# Designing a nanobody surface for a basic, helical target

A binding site made of helices offers no deep pocket, so a binder has to match a ridged surface that changes character over short distances. Here, positively charged lysine and arginine side chains lie close to greasy patches of leucine, isoleucine, valine and methionine, with an acidic residue at one edge. The chemical problem is to place negative charge and hydrogen-bonding groups beside the basic residues while keeping compact nonpolar side chains against the greasy ones.

The target was a DUF4351 domain-containing protein from *Massilia horti*; the sequence used may be only one domain of it.

Target sequence: MQDICSLERERNLPYISSFERKGREEGLREGRLKGKQEMLRDLLRRRFGELPPSAEKRLANASLDELTAWSIAVLEAKTLERVFASG

The binder was a nanobody, a single antibody domain that binds mainly through three loops, CDR1 to CDR3. Its residues are numbered sequentially along the chain.

Starting binder sequence: QVQLQESGGGLVQAGGSLRLSCAASGNVGSIDVAGWYRQAPGKEREFVAGIFGEDTFYADSVKGRFTISRDNAKNTVYLQMNSLKPEDTAVYYCAALIRGYSPTYWGQGTQVTVSS

Co-folded model of the target and the binder:
Amino acid sequence: MQDICSLERERNLPYISSFERKGREEGLREGRLKGKQEMLRDLLRRRFGELPPSAEKRLANASLDELTAWSIAVLEAKTLERVFASG
Amino acid sequence: QVQLQESGGGLVQAGGSLRLSCAASGNVGSIDVAGWYRQAPGKEREFVAGIFGEDTFYADSVKGRFTISRDNAKNTVYLQMNSLKPEDTAVYYCAALIRGYSPTYWGQGTQVTVSS
Repeated sequence: MQDICSLERERNLPYISSFERKGREEGLREGRLKGKQEMLRDLLRRRFGELPPSAEKRLANASLDELTAWSIAVLEAKTLERVFASG
Repeated sequence: QVQLQESGGGLVQAGGSLRLSCAASGNVGSIDVAGWYRQAPGKEREFVAGIFGEDTFYADSVKGRFTISRDNAKNTVYLQMNSLKPEDTAVYYCAALIRGYSPTYWGQGTQVTVSS
């Protein structure tokens, strides 16, 4: 009886499974965001040289929409300031 | 000296397809980032599609119809354009950032004309 209840409780802990699934999804989203930040940072450095601290802060705090806009702009922009103005 | 050469443009009827190619010449490193832009007469140049690492991006007006791809072995970027509309008529330019080089390189452009 207790073993059956324990098994049912473990099998029927969708909150733990759901909570773990949610944590996994958030971690994957954060990993994708960080990957995009790192790629864009490398492209900006290649085009414009070492980045000032203000640019590093903007990259670290960027939304996905900002990263997308800036990644599109990195090909066309003449200056670092113009990349960030795109967002 | 690095040069980008576009090809595959031309005249096509609405609903048709074209595939644009952009090849980097010379003994160069890989293309890190590439994009396609277009400019219709009297309009500013606009972004069409880009490829950054494994990510692709598209302008809203072409999503679902155009596909950007890259062949790293050939240092070539492609734009597959399906379900073409007269509004897609423009000169198409490719742009790329190439490993080991600082500036963005641009092609000379290829004309795409979509007749109704």

In the starting model, binder Asp32 in CDR1 formed a salt bridge with target Arg46, and Asp55 in CDR2 formed one with target Lys36. Val33, Phe52, Phe57 and Leu97 supplied nonpolar contacts. In CDR3, the side chains of Ser102 and Thr104 hydrogen-bonded to the target backbone at Arg46 and Leu75. Framework residue Arg45 paired with target Glu76.

Structures and outcomes alike were computed, and no effect described here has been checked at the bench. Each step below changed the best design so far, called the template.

## Step 1: S102D

This swap replaced a small polar residue in CDR3 with an acidic one. It was disfavored by the calculation, and the template stayed as it was. Ser102 had hydrogen-bonded to the backbone of target Arg46; Asp102 made only slight contact with Arg46 and Arg47. An acid near two arginines looks suitable on charge alone, but no salt bridge appeared in the model, and the contacts do not fully explain the result.

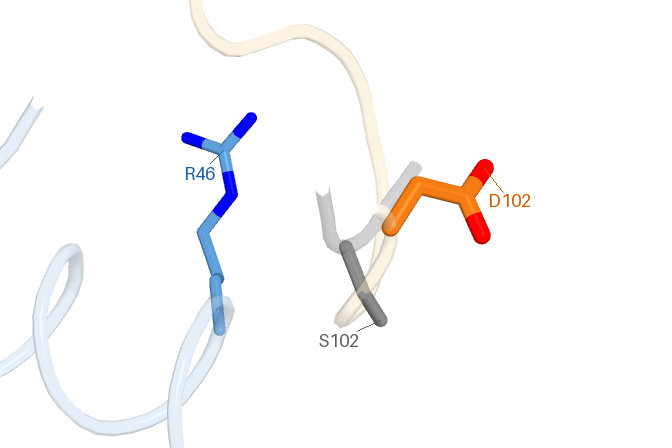
Close-up of S102D, with the old side chain in gray, the new one in orange and target Arg46 in blue. Only one of the repeated predictions is pictured each time, with dashes for its possible hydrogen bonds; the text follows the consensus of the predictions, so the two can differ.

## Step 2: T104Y

Here a large aromatic residue took the place of threonine, also in CDR3. The swap was strongly disfavored by the calculation, so the template was kept. Thr104 had hydrogen-bonded to the backbone of target Leu75 and packed against that residue. With Tyr104, the model could not place the binder reliably, leaving no new contacts to interpret. The likely problem was size: tyrosine is far bulkier than threonine.

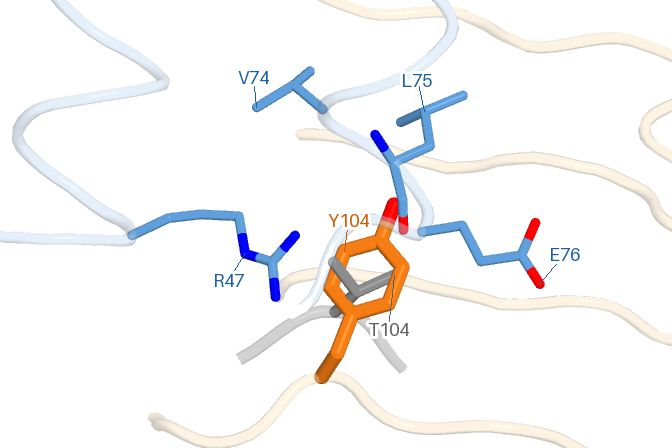
Close-up of T104Y beside target Arg47, Val74, Leu75 and Glu76.

## Step 3: S102T

Position 102 was changed again, this time to a residue that keeps the hydroxyl group and adds a methyl. The calculation was neutral, and the template did not change. The hydrogen bond to the Arg46 backbone disappeared, while Thr102 packed against target Arg47. The new packing may have offset the lost bond.

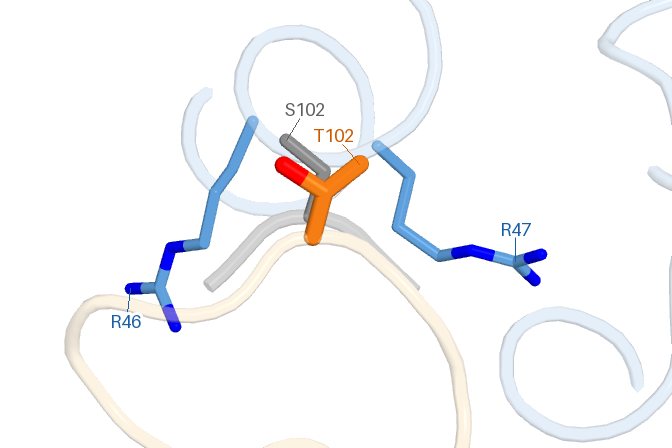
Close-up of S102T, with target Arg46 and Arg47.

## Step 4: S102N

Asparagine brought a larger, uncharged polar side chain to the same position. This swap, too, was neither favored nor disfavored by the calculation, and the template carried on. Asn102 rested against target Arg46 instead of hydrogen-bonding to its backbone, and nearby Leu97 lost its contact with target Val74. As with threonine, losing the serine's hydrogen bond carried no clear predicted penalty, which suggests that this bond was helpful at most, not essential.

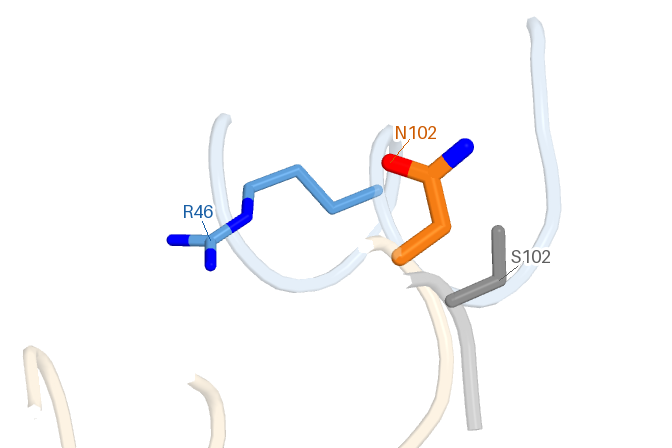
Close-up of S102N next to target Arg46.

## Step 5: V33M

Attention moved to CDR1, where valine gave way to a longer, flexible nonpolar residue. The calculation showed no real preference, and the template was retained. Val33 had packed on target Leu43 and Leu75; Met33 touched both and also reached Ser71 and Val74. More contact brought no predicted gain, and the contacts alone do not say why.

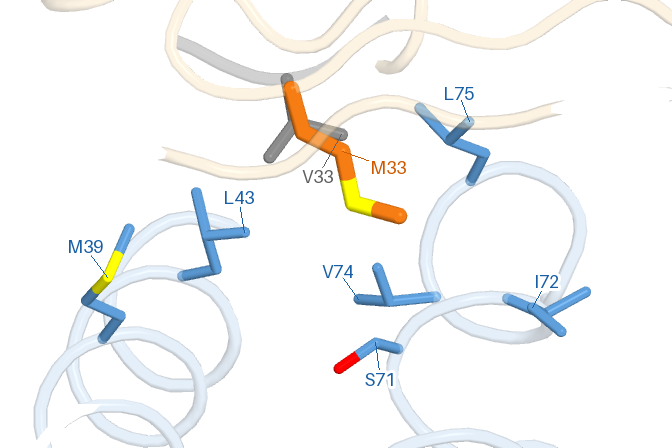
Close-up of V33M, with target Met39, Leu43, Ser71, Ile72, Val74 and Leu75.

## Step 6: V33I and F57Y

Two swaps were made together: a slightly larger nonpolar residue in CDR1 and a hydroxyl-bearing ring in CDR2. The pair was neutral in the calculation, leaving the template in place. Ile33 kept the valine's contacts with target Leu43 and Leu75. Tyr57 kept the phenylalanine's packing on Thr68, added Ile72 and gained a hydrogen bond to Lys36. Since the swaps came together, their separate effects cannot be read from this result.

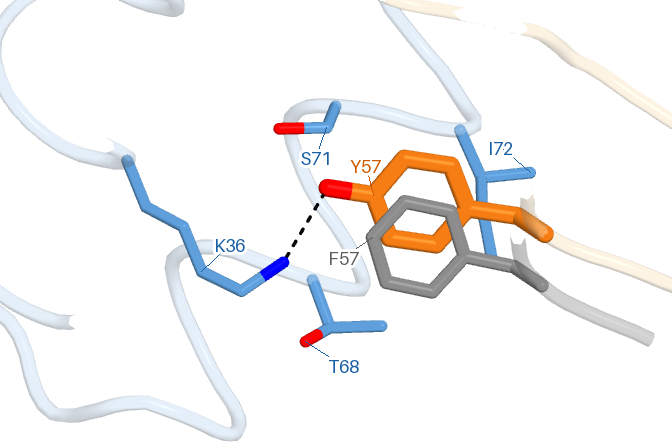
Close-up of F57Y, with target Lys36, Thr68, Ser71 and Ile72.

## Step 7: T104E

Position 104 was revisited with an acidic residue. The swap was strongly disfavored by the calculation, and the template remained. Again, the threonine's hydrogen bond and packing at target Leu75 were replaced by no dependable pose. Glutamate is both larger than threonine and charged, so it was probably a poor match for a spot beside a leucine.

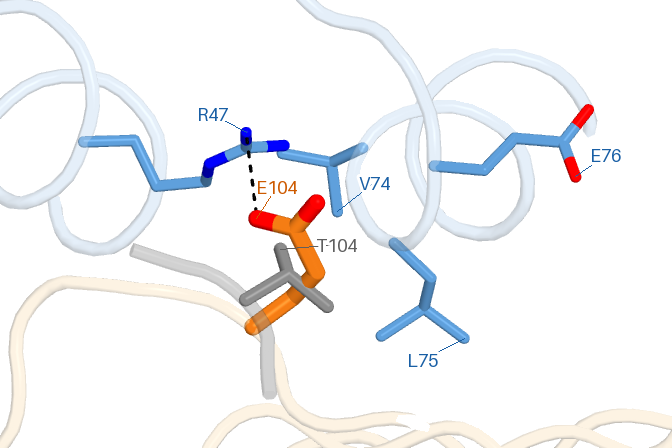
Close-up of T104E, with target Arg47, Val74, Leu75 and Glu76.

## Step 8: D32E and G53S

This step lengthened an acidic side chain in CDR1 and, in CDR2, gave a glycine position a small polar side chain. Together the swaps were favored by the calculation, and the double variant became the new template. Glu32 kept the aspartate's salt bridge with target Arg46 and also packed on Leu43, as its extra length might allow. Ser53 made only slight contact with Lys36, much as Gly53 had with Met39.

Other contacts shifted as well. Val33 gained packing on Ile72, Phe52 on Lys36, and the backbone of Tyr101 hydrogen-bonded to Arg46, while Phe57 lost Thr68 and Leu97 lost Arg47. The gain belongs to the pair, not to either swap alone.

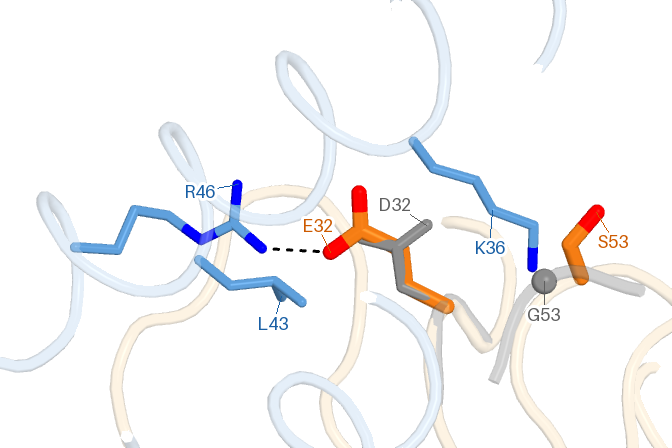
Close-up of D32E and G53S, with the old binder laid onto the new pose and target Lys36, Leu43 and Arg46 shown.

## Step 9: V33F

In the new template, Val33 packed on target Ser71, Ile72 and Leu75. Replacing it with a bulky aromatic residue was disfavored by the calculation, and the template stood. Phe33 kept Ser71 and Leu75 but exchanged Ile72 for Leu43. Around it, Glu32 lost its packing on Leu43, and Phe52 gave up Lys36 and Ser71 for Leu43. Tyr37 gained a hydrogen bond to the Ile72 backbone and Phe57 regained Thr68, yet the balance was still negative. The large ring probably disturbed its neighbors.

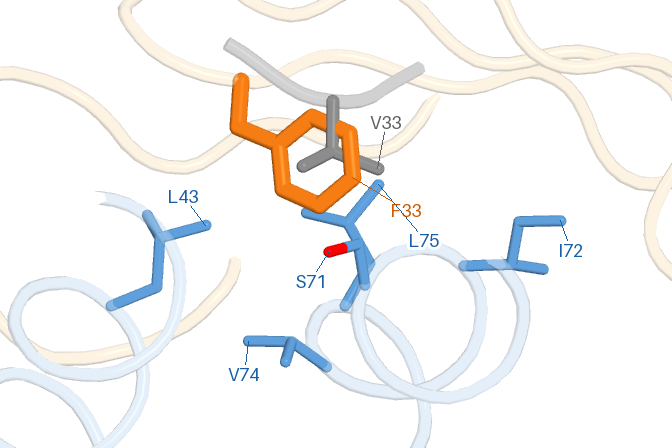
Close-up of V33F, with target Leu43, Ser71, Ile72, Val74 and Leu75.

## Step 10: G50R and F52R

Two long, positively charged residues entered CDR2 at once. The pair was strongly disfavored by the calculation, and the template was unchanged. Gly50 had made only slight contact with target Ile72, whereas Phe52 had packed on Lys36, Met39 and Ser71. Neither arginine had a trustworthy position in the model. Adding positive charge near Lys36 was likely unfavorable, but the result cannot be divided between the two swaps.

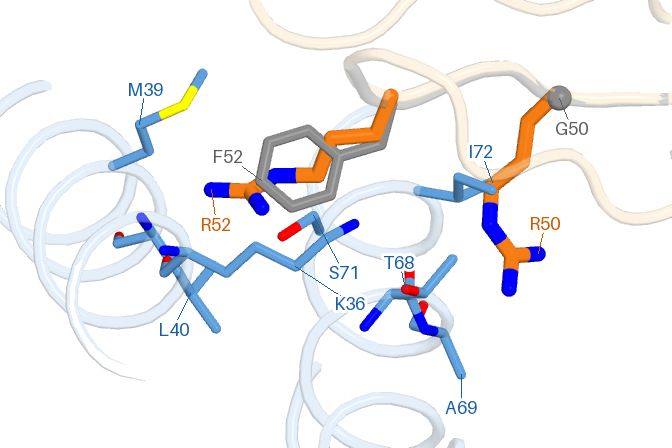
Close-up of F52R and G50R, with the variant laid onto the earlier design's pose and target Lys36, Met39, Leu40, Thr68, Ala69, Ser71 and Ile72 shown.

## Step 11: E54K and F57Y

Another CDR2 pair reversed the charge at position 54 and added a hydroxyl at position 57. The calculation rated it about equal to the template, which was kept. Glu54 had formed a salt bridge with target Arg32; Lys54 had no lasting contact with the target. Tyr57 touched Ile72 only lightly, where Phe57 had packed on it. Asp55 gained packing on Lys36, while Glu32 lost Leu43. The contacts do not explain why losing a salt bridge cost so little.

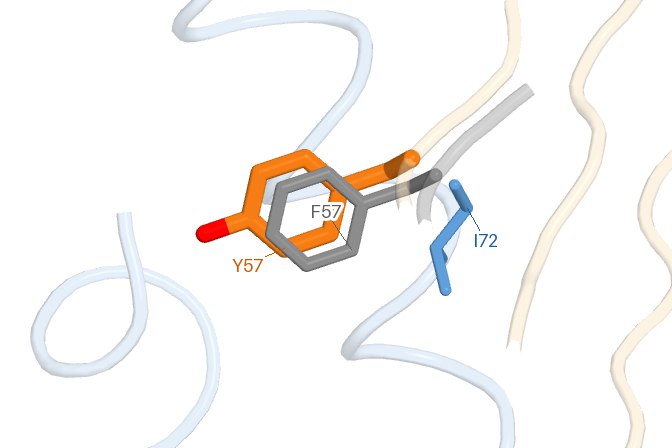
Close-up of F57Y beside target Ile72.

## Step 12: F52L

At position 52, an aromatic ring was exchanged for a smaller nonpolar side chain. The swap was neutral in the calculation, and the template continued. Leu52 kept the phenylalanine's packing on target Met39 and Ser71 but lost Lys36. This suggests that a nonpolar side chain was enough here and that the ring was not required.

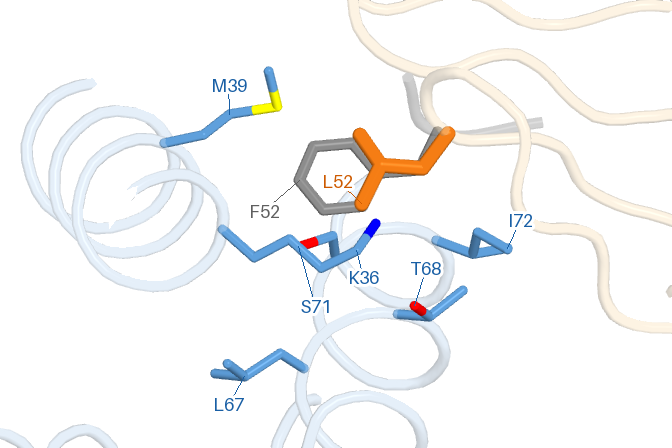
Close-up of F52L, with target Lys36, Met39, Leu67, Thr68, Ser71 and Ile72.

## Step 13: D55S

This swap removed an acid from CDR2 and put a small, neutral polar residue in its place. It was favored by the calculation and became the new template. Asp55 had formed salt bridges with target Arg32 and Lys36. Ser55 hydrogen-bonded to Lys36 and packed on Thr68. Losing negative charge beside basic residues would not ordinarily be expected to help, and the contacts do not settle why it did.

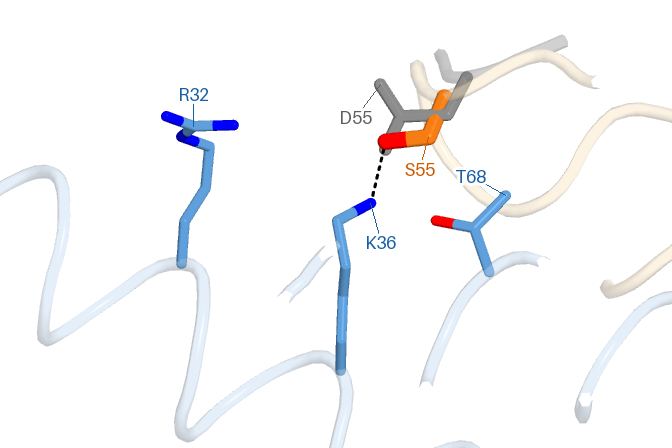
Close-up of D55S, with target Arg32, Lys36 and Thr68.

## Step 14: S53D

An acid was then introduced two positions away, at residue 53. The calculation found no clear difference, so the template was retained. Ser53 had made slight contact with target Lys36; Asp53 formed a salt bridge with it and packed on Met39. The added charge pair was chemically sensible but brought no predicted advantage.

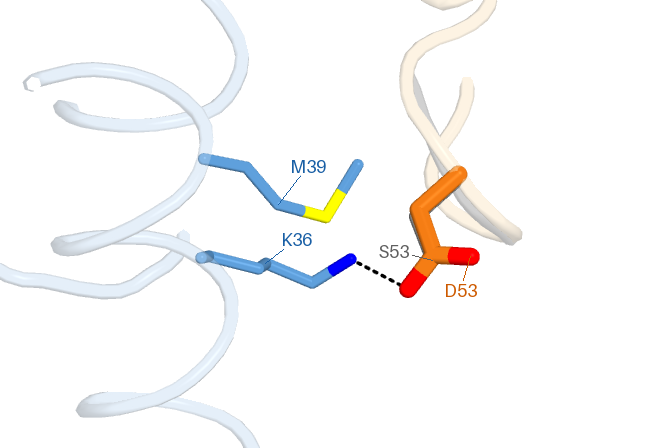
Close-up of S53D, with target Lys36 and Met39.

## Step 15: F57L

Position 57 in CDR2 changed from an aromatic ring to a smaller, branched nonpolar side chain. The swap was favored by the calculation, and the variant became the template. Phe57 had touched target Ile72 only lightly, while Leu57 packed on both Ala69 and Ile72. The more compact side chain probably suited this small nonpolar patch better.

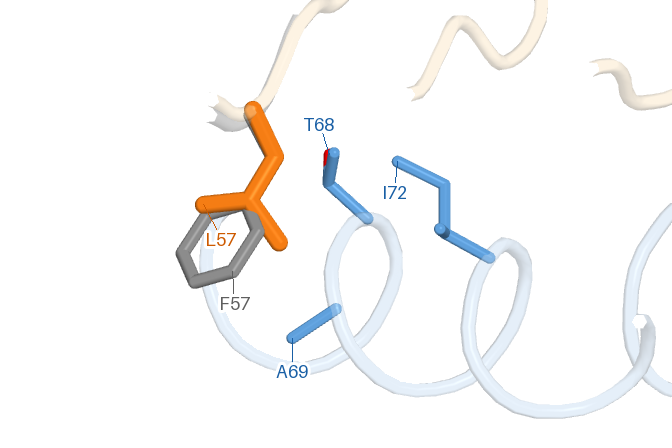
Close-up of F57L, with target Thr68, Ala69 and Ile72.

## Step 16: L57F and L97P

One swap restored phenylalanine at position 57, and the other placed proline in CDR3. The pair was strongly disfavored by the calculation, and the template held. Leu57 had packed on target Ala69 and Ile72, and Leu97 on Leu43, Val74 and Leu75; the variant gave no reliable pose for either new residue. The same design with Phe57 and Leu97 had been modelled with confidence as the template of step 14, so L97P was probably the main cause. Proline is rigid and lacks leucine's reach.

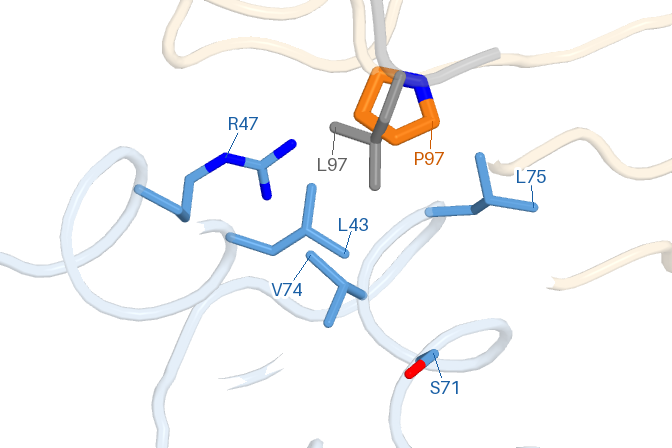
Close-up of L97P, with the variant laid onto the earlier design's pose and target Leu43, Arg47, Ser71, Val74 and Leu75 shown.

## The final design

The best design overall was the template set in step 15, which carried D32E, G53S, D55S and F57L. It was strongly favored over the starting binder by the calculation, and its interface was modelled with confidence.

Final binder sequence: QVQLQESGGGLVQAGGSLRLSCAASGNVGSIEVAGWYRQAPGKEREFVAGIFSESTLYADSVKGRFTISRDNAKNTVYLQMNSLKPEDTAVYYCAALIRGYSPTYWGQGTQVTVSS

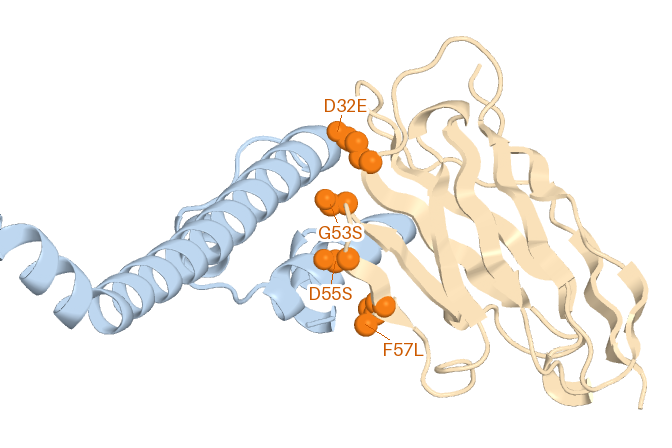
The whole final complex, with the target in pale blue, the binder in pale orange and the side chains that differ from the start as orange spheres.

## What this target wants from a binder

The predictions favor an acid at position 32, where both aspartate and glutamate paired with target Arg46. Glutamate also reached Leu43, although its benefit was never separated from that of G53S. Position 33 suits a modest nonpolar side chain: valine served well, methionine was neutral, and phenylalanine was disfavored.

In CDR2, position 52 accepts phenylalanine or leucine against Met39 and Ser71, and the paired arginine swaps at 50 and 52 are best avoided. Serine is preferred to aspartate at position 55, and leucine to phenylalanine at position 57, where it covers Ala69 and Ile72. More acid near Lys36 is not automatically better, as S53D showed.

In CDR3, Leu97 fills the greasy patch of Leu43, Val74 and Leu75, and proline there is a probable hazard. Serine, threonine and asparagine are all tolerated at position 102, but aspartate is not favored. Position 104 appears the least forgiving: threonine hydrogen-bonds and packs at Leu75, while tyrosine and glutamate both lost the modelled pose. The broad lesson, still awaiting experiment, is to pair charge selectively with the basic residues and keep the nonpolar contacts compact.